# Reviewing an antibody Fv against a MarR family regulator

The target is a DNA-binding MarR family transcriptional regulator from Bacteroidota, and the sequence used here may be only one domain of it. The binder is an antibody Fv, a heavy chain (H:) paired with a light chain (L:). Both chains are numbered sequentially from their first residue.

Target sequence: MAIEKTSDILFNTIDISIKKYRQLVQQSLVENDVDVTIDQWMVLSAFNETPDATQQQIANTINKDYASVTRMIELLVQKKLLKRTTHNQDRRRFNLSITPQATTLLKNLQPIMKANRKTALKGLKNNEIDQLNDLLNKIIANCEA

Starting design: VH: QVQLVQSGAEVKKPGSSVKVSCKASGGTSTRFYFSWVRQAPGQGLEWMGWINGSYGITNYAQKFQGRVIITADESSNTAYMELNSLKSEDTAVYYCAKSDLNDDDDDYPVGLLPLQIWGQGTMVTVSS VL: DIVLTQTPLSLPVSLGDQASISCRSSQSVYILFVGELLHWYLQKPGQSPKLLIYKASNRASGVPDRFSGSGSGTDFTLKISRVEAEDLGVYFCSQNARGYRITFGAGTKLELK

In silico complex, binder last:
């Protein structure tokens, strides 16, 4: 089997690296008895940073489809980490708001997430991280042109 | 604190090339990033591209892809912008700009920072 | 690339007036854990642009508190509570939220009536 191009190896490496980082984070959450997945944490973080965000805006922010975000929001409401309220100006819609329990959870997760980032980036210098971001963002720009 | 000083004004014929320099001084930044932005007379700002001068990594605006070459010389703390196949439409002031690395969080990629420090601009006039 | 639409393109004022400038992006400029990558610059006549506001609402060093920025997602506003003569010039919004590529709005000229 011929390997098509070095570029196929590169994109496989990118895919594996993000999957391994996500596994590291998920394992860390389990070890610390945290009752959310990494994706649920991202949803909560997005609502915490942008309280007025719509569900579609959250989906776009975390690069997930609307149906996946809908399911995560339902689970987070069941866990009392998000709260649905009726929209004041449009009764066909619901407002979503982060609960105090979720705000406390996110605050307690900050040092855990910092430690996970340090583990994954161990041995990389700041300028190497900049180089990596520059190259990846060039690829992103090419894909969006 | 960081200052960007650009080379002087140039008058060029159509079809020729121009190379503008931008020297950084007065800072102690370890991150060597520059953007180039131009402004035609009476018009708005137009981003041309950036360079990570430490590694020679560039990203160009689509409009200039194939005509612009951005380079850097870390030893002289200088960035360069070369624009080829000049047309009268390329008459503009050309600015170099960079971000200050003393943001609140030094983990931020430089590409996500605003353009904080601007050179004085270099007028390039393309006429017969 | 993300298109930034500024309104108005020209804003005549008297000194002491309150001024408000809008910038709308074609896509969200929000990045999780980073914030709103929407910035404001002022270019006074004959000068280089100068950073006023970064990440939607943060004043750059030395920028007076009469300047304030707000907004999220795609809709952003720059306000000047009392316009002074030194505030005259052209205001540009700018973004760098996707692929490190920078775009600018067309500019809003703040000028005396």
């Amino acid at each position: 089997m011929a390997i098509e191009k070095t570029s196929d190896i590169l994109f496989n490496t990118i895919d594996i690296s993000i999957k391994k980082y996500r596994q590291l984070v998920q394992q860390s959450l389990v070890e610390n008895d945290v009752d959310v997945t990494i994706d649920q944490w991202m949803v909560l973080s997005a609502f915490n940073e942008t309280p007025d965000a719509t569900q579609q805006q959250i989906a776009n922010t975390i690069n997930k489809d609307y149906a996946s975000v809908t399911r995560m929001i339902e689970l987070l409401v069941q866990k009392k980490l998000l709260k649905r309220t009726t929209h004041n100006q449009d009764r066909r819609r619901f407002n979503l708001s982060i609960t105090p329990q979720a705000t406390t959870l996110l605050k307690n997760l900050q040092p855990i997430m910092k430690a996970n980032r340090k583990t994954a980036l161990k041995g990389l210098k700041n300028n190497e991280i900049d180089q990596l971001n520059d190259l990846l963002n060039k690829i992103i720009a090419n894909c969006e042109a | 604190q960081v200052q960007l000083v650009q080379s002087g004004a140039e008058v060029k014929k159509p079809g020729s090339s121009v190379k503008v320099s931008c020297k950084a001084s007065g800072g102690t930044s370890t991150r060597f990033y520059f953007s180039w932005v131009r402004q035609a007379p009476g018009q708005g700002l137009e981003w041309m591209g950036w360079i990570n001068g430490s590694y020679g990594i560039t990203n160009y605006a689509q409009k200039f892809q194939g005509r612009v070459i951005i380079t850097a010389d870390e030893s002289s703390n200088t960035a360069y912008m070369e624009l080829n196949s000049l047309k009268s439409e390329d008459t503009a002031v050309y600015y170099c700009a960079k971000s200050d690395l003393n943001d609140d969080d030094d983990d931020y990629p430089v590409g996500l920072l605003p353009l904080q420090i601007w050179g004085q601009g270099t007028m390039v006039t393309v006429s017969s | 690339d993300i298109v930034l639409t500024q309104t108005p393109l020209s804003l005549p004022v008297s000194l002491g007036d309150q001024a408000s400038i809008s910038c709308r992006s074609s896509q969200s400029v929000y990045i999780l854990f980073v914030g709103e990558l929407l910035h404001w610059y002022l270019q006074k006549p004959g000068q280089s642009p100068k950073l006023l506001i970064y990440k939607a609402s943060n004043r750059a060093s030395g920028v007076p508190d009469r300047f304030s920025g707000s907004g999220s997602g795609t809709d952003f506003t720059l306000k000047i509570s009392r316009v002074e003569a030194e505030d005259l010039g052209v205001y540009f919004c700018s973004q760098n939220a996707r692929g490190y590529r920078i775009t600018f709005g067309a500019g809003t000229k703040l000028e005396l009536k």

The structures and binding outcomes below are all computed from predicted interfaces; none has been measured, so whether any design really binds is unknown.

In its modelled pose, the starting design covers a mostly helical surface of the target with both chains. The heavy chain takes the acidic side: H:R31 forms a salt bridge with target D130, H:Y33 hydrogen-bonds to target D134, and H:I57 rests on target Q131, D134 and L135. The light chain covers a less polar patch, with L:L32 against target M42, S45 and A46, and L:F33 against target W41 and S45. At the edges, L:R98 forms a salt bridge with target E144, and L:Y100 lies against target N133, D134 and N137.

Each candidate carries one or more mutations and is compared with the template, the best design so far.

## H:I57R/H:Y108W/L:L32F

This candidate ranks far worse than the template, which remains the starting design. Before the change, H:I57 in CDR-H2 covers target Q131, D134 and L135, H:Y108 in CDR-H3 only grazes target D130, and L:L32 in CDR-L1 sits on target M42, S45 and A46. With all three mutations, the model gives no reliable placement, so the new contacts cannot be read. One plausible factor is the charged arginine replacing an apolar side chain next to target L135, but the three effects cannot be separated.

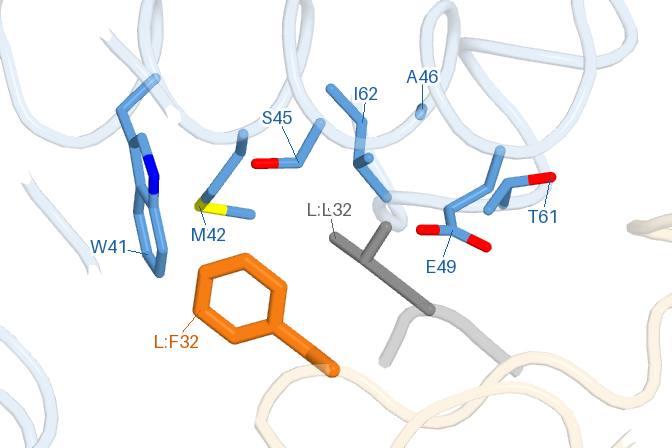
L:L32F in close-up, with the old side chain in gray, the new one in orange and target residues W41, M42, S45, A46, E49, T61 and I62 in blue. Here and below, any dashes link polar atoms that lie close in one sampled model; the description keeps to bonds found in a majority of the models.

## L:L32Q

Predicted affinity falls with this single mutation, and the template is unchanged. L:L32 in CDR-L1 makes apolar contact with target M42, S45 and A46. Glutamine keeps only M42, and adds a hydrogen bond to that residue's backbone. Nearby, L:Y30 and the backbone of L:F33 both lose their hydrogen bonds to target E49. The likely reason is polarity: the amide gains one hydrogen bond but gives up apolar cover.

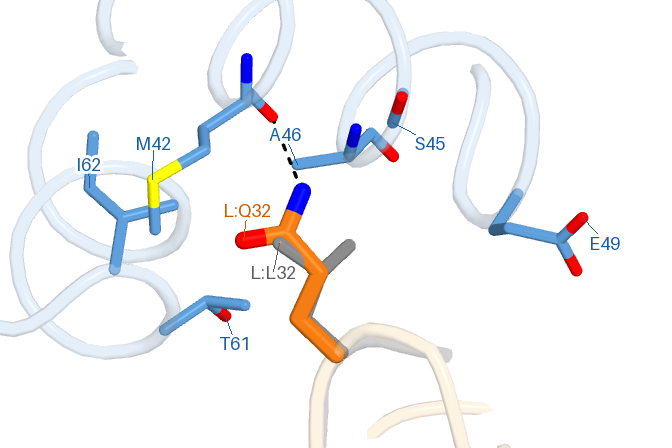
L:L32Q in close-up, with target residues M42, S45, A46, E49, T61 and I62.

## H:Y33L/L:F33L/L:E36D

The candidate comes out far behind the template in the prediction, so none of its mutations is kept. In the template, H:Y33 in CDR-H1 touches target D130 and D134 and hydrogen-bonds to D134. L:F33 in CDR-L1 covers target W41 and S45, while L:E36, in the same loop, just brushes target T50. The mutant complex has no trustworthy pose. Leucine cannot replace tyrosine's hydroxyl or either aromatic ring, which may explain part of the drop, though the trial does not say which mutation matters most.

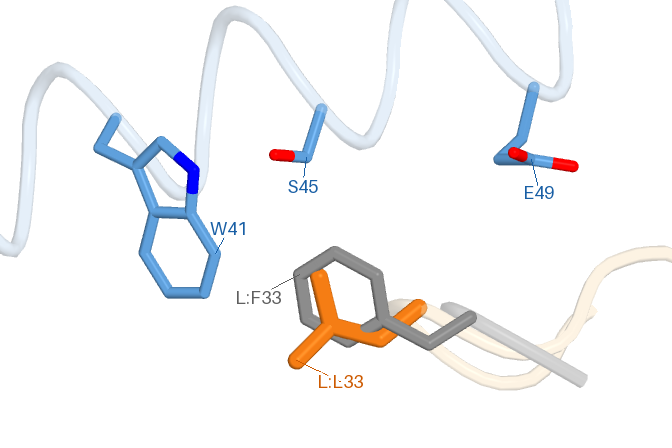
L:F33L in close-up, with target residues W41, S45 and E49.

## H:P109L/L:L32V

Predicted affinity decreases sharply for this pair, and the template stays as it was. H:P109 in CDR-H3 rests on target N133, and L:L32 sits on target M42, S45 and A46. Neither replacement can be placed with confidence. Valine is apolar like leucine but smaller, so it may fill the patch around M42 less fully. The share owed to H:P109L remains unknown.

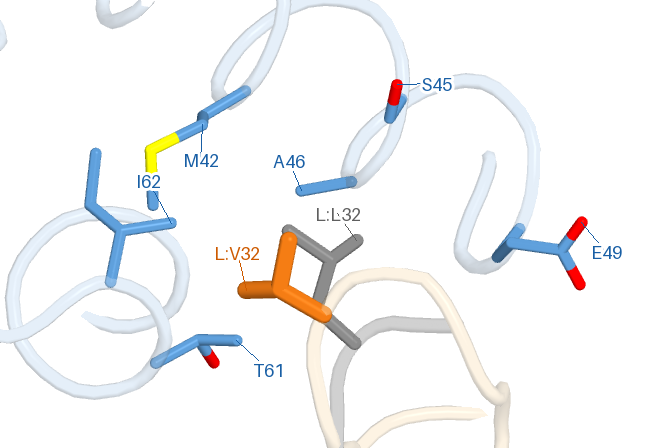
L:L32V in close-up, with target residues M42, S45, A46, E49, T61 and I62.

## L:E36Q

This single mutation makes a better predicted binder, and L:E36Q is carried forward in the template. L:E36 in CDR-L1 has only a marginal contact with target T50. As glutamine, it hydrogen-bonds to T50 and to the backbone of target E49. Some contacts are lost: L:Y30 and the backbone of L:F33 no longer hydrogen-bond to E49, and H:R31 packs less closely on target D130. Removing a negative charge close to acidic E49 is a likely reason for the gain.

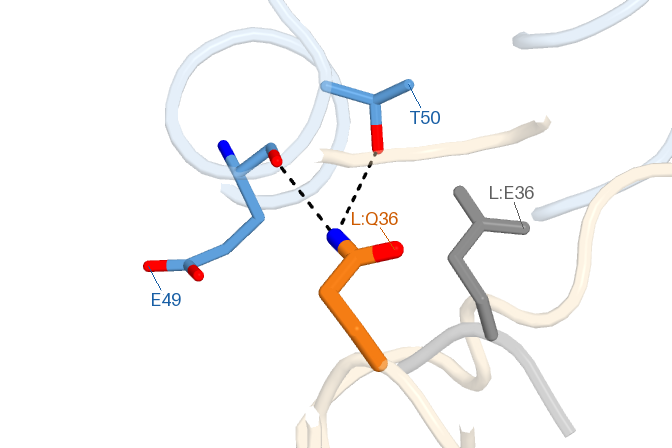
L:E36Q in close-up, with target residues E49 and T50.

## L:Y100F

Predicted affinity holds about level here, and the template keeps L:Y100. This CDR-L3 residue lies against target N133, D134 and N137. Phenylalanine still touches N133 and N137 but loses D134. Tyrosine's hydroxyl makes no hydrogen bond to the target in the model, so its removal would be expected to cost little.

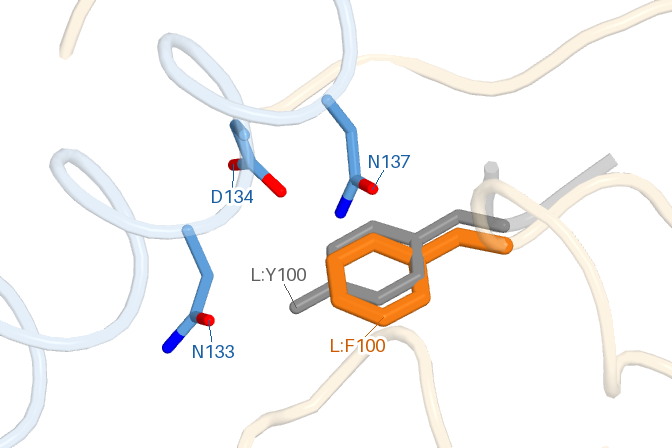
L:Y100F in close-up, with target residues N133, D134 and N137.

## H:P109F/H:L112A

The candidate ranks better than the template, and both CDR-H3 mutations are carried forward. H:P109 touches only target N133, whereas phenylalanine there also reaches target D130 and D134. H:L112 has no lasting target contact, before or after it becomes alanine. L:Y100 gives up its contact with N133. The larger aromatic side chain probably helps by covering more surface, but the mutations were made together, so H:L112A may also contribute.

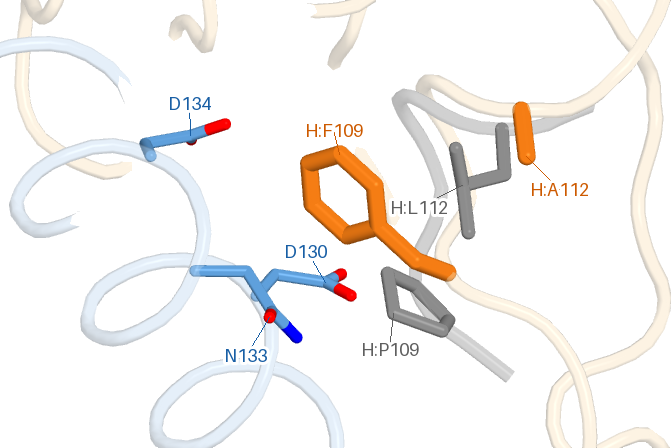
H:P109F and H:L112A in close-up, with target residues D130, N133 and D134.

## L:F33Y

Predicted affinity falls with this mutation, and the template keeps L:F33. In the current template, this CDR-L1 phenylalanine covers target W41, M42 and S45. Tyrosine keeps only W41, and neighboring L:L32 loses its contact with target A46. The two side chains differ by a single hydroxyl, so the added polarity is a reasonable suspect in this largely apolar patch.

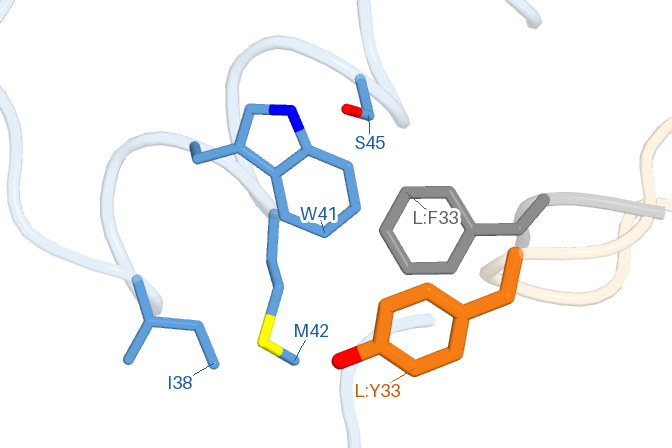
L:F33Y in close-up, with target residues I38, W41, M42 and S45.

## H:G53P/H:Y55S/L:Y100F

Together these mutations come out ahead in the prediction, and all three join the template. H:G53 in CDR-H2 has no steady target contact as glycine or as proline. H:Y55, in the same loop, touches target N127 and Q131; serine keeps only Q131. L:Y100 rests on target N137, and phenylalanine merely skims that area. H:N52 also loses its hydrogen bond to target D134. The listed contacts thin out, so they do not explain the gain, and it cannot be assigned to any one mutation.

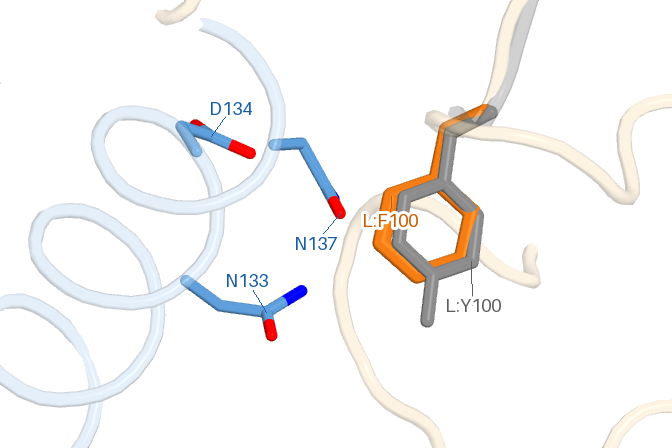
L:Y100F in close-up, with target residues N133, D134 and N137.

## H:I57R

This single mutation is a far poorer predicted binder than the template, which keeps H:I57. The isoleucine sits in CDR-H2 against target Q131, D134 and L135. Arginine holds on to L135 alone and brings its positive charge close to target K138. H:Y33 also stops packing on D134. Repulsion between like charges, along with the lost apolar contact, probably accounts for much of the drop.

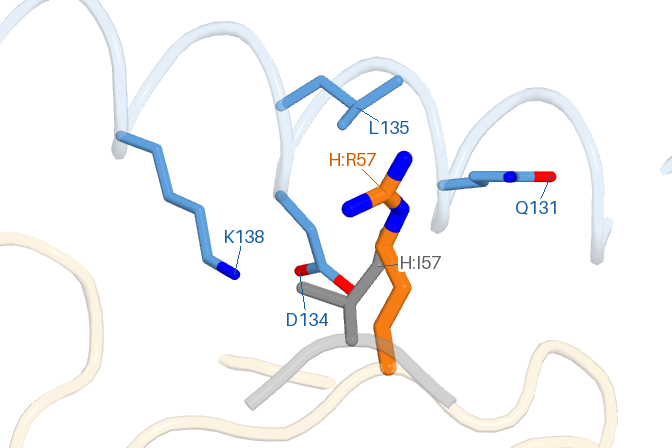
H:I57R in close-up, with target residues Q131, D134, L135 and K138.

## H:Y33F/L:L32M

The pair ranks far worse, leaving the template unchanged. H:Y33 both packs on and hydrogen-bonds to target D134; phenylalanine packs there but has no hydroxyl to form the bond. L:L32 covers target M42, S45, A46 and T61, while methionine keeps only M42 and A46. A few contacts appear elsewhere, including a hydrogen bond from H:N52 to D134. The missing hydroxyl is a likely cost, but the trial does not separate it from the change at L:L32.

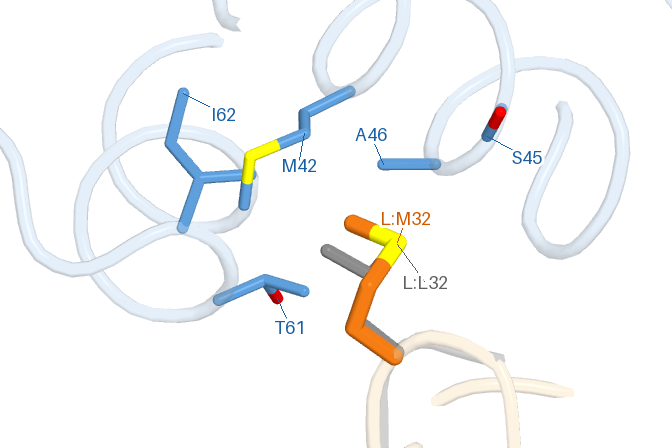
L:L32M in close-up, with target residues M42, S45, A46, T61 and I62.

## L:Y30R/L:L32W

Predicted affinity drops steeply for this CDR-L1 pair, and neither mutation is kept. L:Y30 packs on target E49, T50 and T61. Arginine keeps E49 and T61, and adds a salt bridge to E49 and a hydrogen bond to T50. Tryptophan at L:32 still covers M42, S45 and A46, and swaps T61 for I62. These direct contacts look respectable, so they do not explain the result. Losses nearby, including the hydrogen bond from L:Q36 to the E49 backbone, hint that the bulkier tryptophan may disturb the loop.

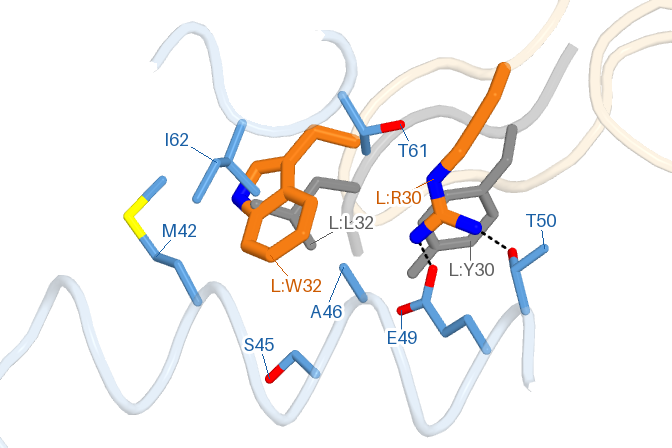
L:Y30R and L:L32W in close-up, with target residues M42, S45, A46, E49, T50, T61 and I62.

## H:R31S

Swapping this one residue gives a poorer predicted binder, so H:R31 stays in the template. The arginine, in CDR-H1, packs on target N126 and forms a salt bridge with target D130. Serine makes no lasting contact with the target. The loss of a positive charge opposite an acidic residue fits the decline.

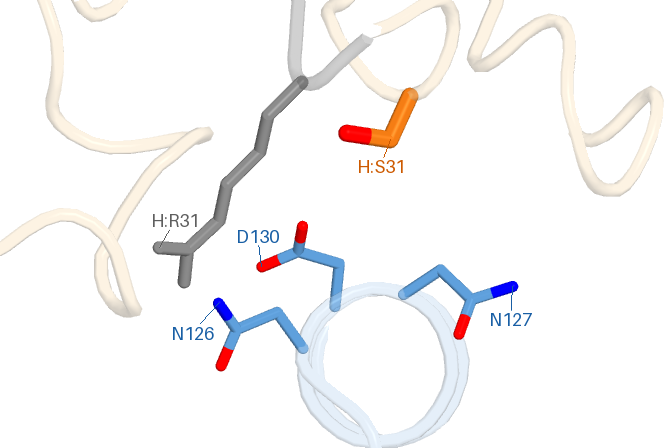
H:R31S in close-up, with target residues N126, N127 and D130.

## H:Y33D/H:N52G/H:I57M

The candidate falls far behind the template in the prediction, and all three mutations are dropped. H:Y33 loses its hydrogen bond and its packing on target D134 when it becomes aspartate. H:N52, which only skims target D130 and D134, has no steady contact as glycine. Methionine at H:57 keeps Q131 and D134 but loses L135. Placing a negative charge near acidic D134 is probably unfavorable, although the combined trial cannot show how much it contributes.

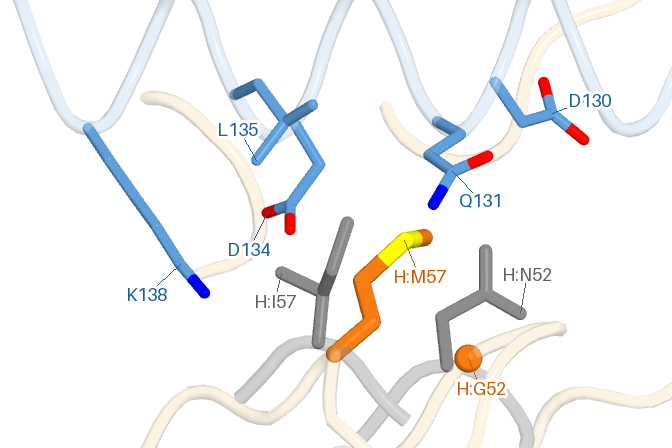
H:N52G and H:I57M in close-up, with target residues D130, Q131, D134, L135 and K138.

## L:L32S/L:F100H

This pair ranks far worse than the template, which stays as it is. L:L32 covers target M42, S45, A46 and T61, but serine has no lasting contact with any of them. L:F100 only skims target N133, D134 and N137, whereas histidine packs on N137 and hydrogen-bonds to it. L:F33 also loses M42 and S45. Serine is small and polar, which probably leaves the apolar patch exposed, though histidine's part is not isolated.

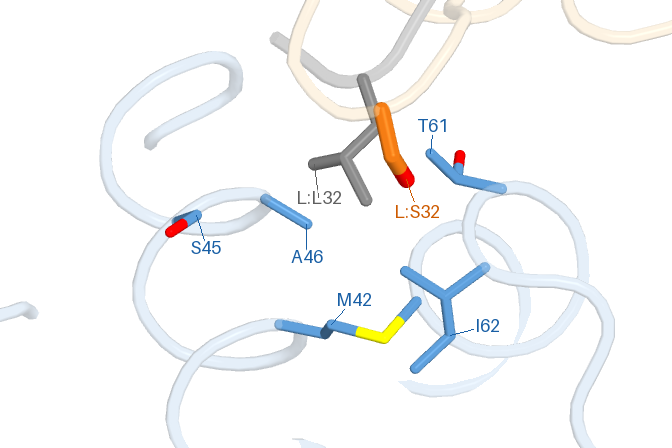
L:L32S in close-up, with target residues M42, S45, A46, T61 and I62.

## H:R31Y/H:N52H/H:I57V

Predicted affinity falls a long way with this trio, and the template is unchanged. Tyrosine at H:31 loses both the salt bridge to target D130 and the packing on N126. Histidine at H:52 does gain contact with target D130 and Q131. Valine at H:57 touches only D134, losing Q131 and L135. The missing arginine charge is a plausible contributor, but the three effects remain entangled.

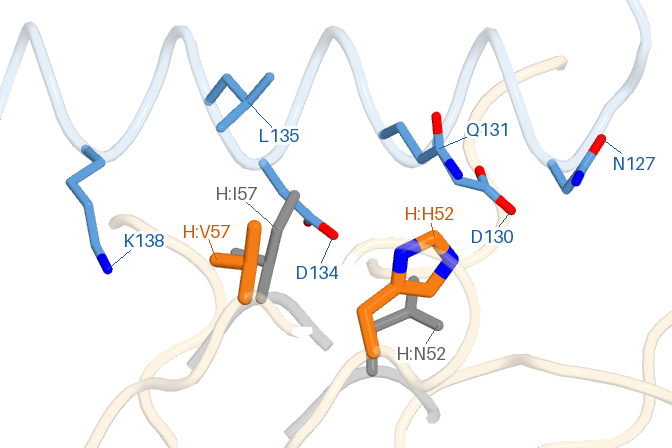
H:N52H and H:I57V in close-up, with target residues N127, D130, Q131, D134, L135 and K138.

## The best design

The best design is the template that combines L:E36Q, H:P109F/H:L112A and H:G53P/H:Y55S/L:Y100F. It ranks far better than the starting design, and its modelled interface is confident.

Final design: VH: QVQLVQSGAEVKKPGSSVKVSCKASGGTSTRFYFSWVRQAPGQGLEWMGWINPSSGITNYAQKFQGRVIITADESSNTAYMELNSLKSEDTAVYYCAKSDLNDDDDDYFVGALPLQIWGQGTMVTVSS VL: DIVLTQTPLSLPVSLGDQASISCRSSQSVYILFVGQLLHWYLQKPGQSPKLLIYKASNRASGVPDRFSGSGSGTDFTLKISRVEAEDLGVYFCSQNARGFRITFGAGTKLELK

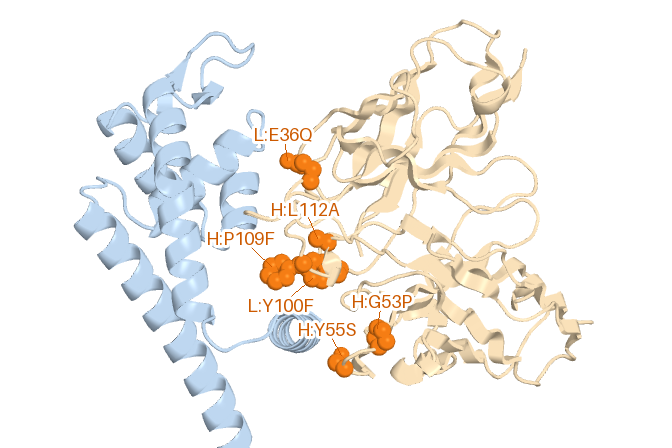
The whole final complex, with the target in pale blue, the binder in pale orange and the side chains that differ from the start as orange spheres.

## What this target wants from a binder

The predictions favor a binder that treats the site as two surfaces.

On the acidic side, formed by target D130 and D134, they favor a positive charge at H:31 and a tyrosine at H:33. Losing the arginine alone lowers the prediction. Every replacement tried at H:33 fares far worse, but always alongside other mutations, so the value of its hydroxyl is likely rather than shown. Beside them, H:57 suits isoleucine, which reaches target L135. Arginine there is clearly disfavored on its own, while methionine and valine were tested only in combinations that did poorly.

On the less polar patch around target W41, M42, S45 and A46, the predictions favor leucine at L:32 and phenylalanine at L:33. Glutamine at L:32 and tyrosine at L:33 each do worse alone. Other sizes and shapes at L:32 also accompany poor results, though never in isolation. Next to this patch, a neutral glutamine at L:36 is preferred to glutamate near target E49.

Some positions look more forgiving. L:100 accepts phenylalanine in place of tyrosine at little predicted cost. An aromatic residue at H:109 is promising, but it was tested only together with H:L112A. The gain that came with H:G53P and H:Y55S has no clear explanation in the contacts. L:R98, which pairs with target E144, was never varied; keeping it is sensible but untested.

The main things to avoid are positive charge near target K138, negative charge near D134 or E49, and polar substitutions in the patch around M42. A new hydrogen bond or salt bridge is not enough by itself: several candidates gained one and still ranked worse.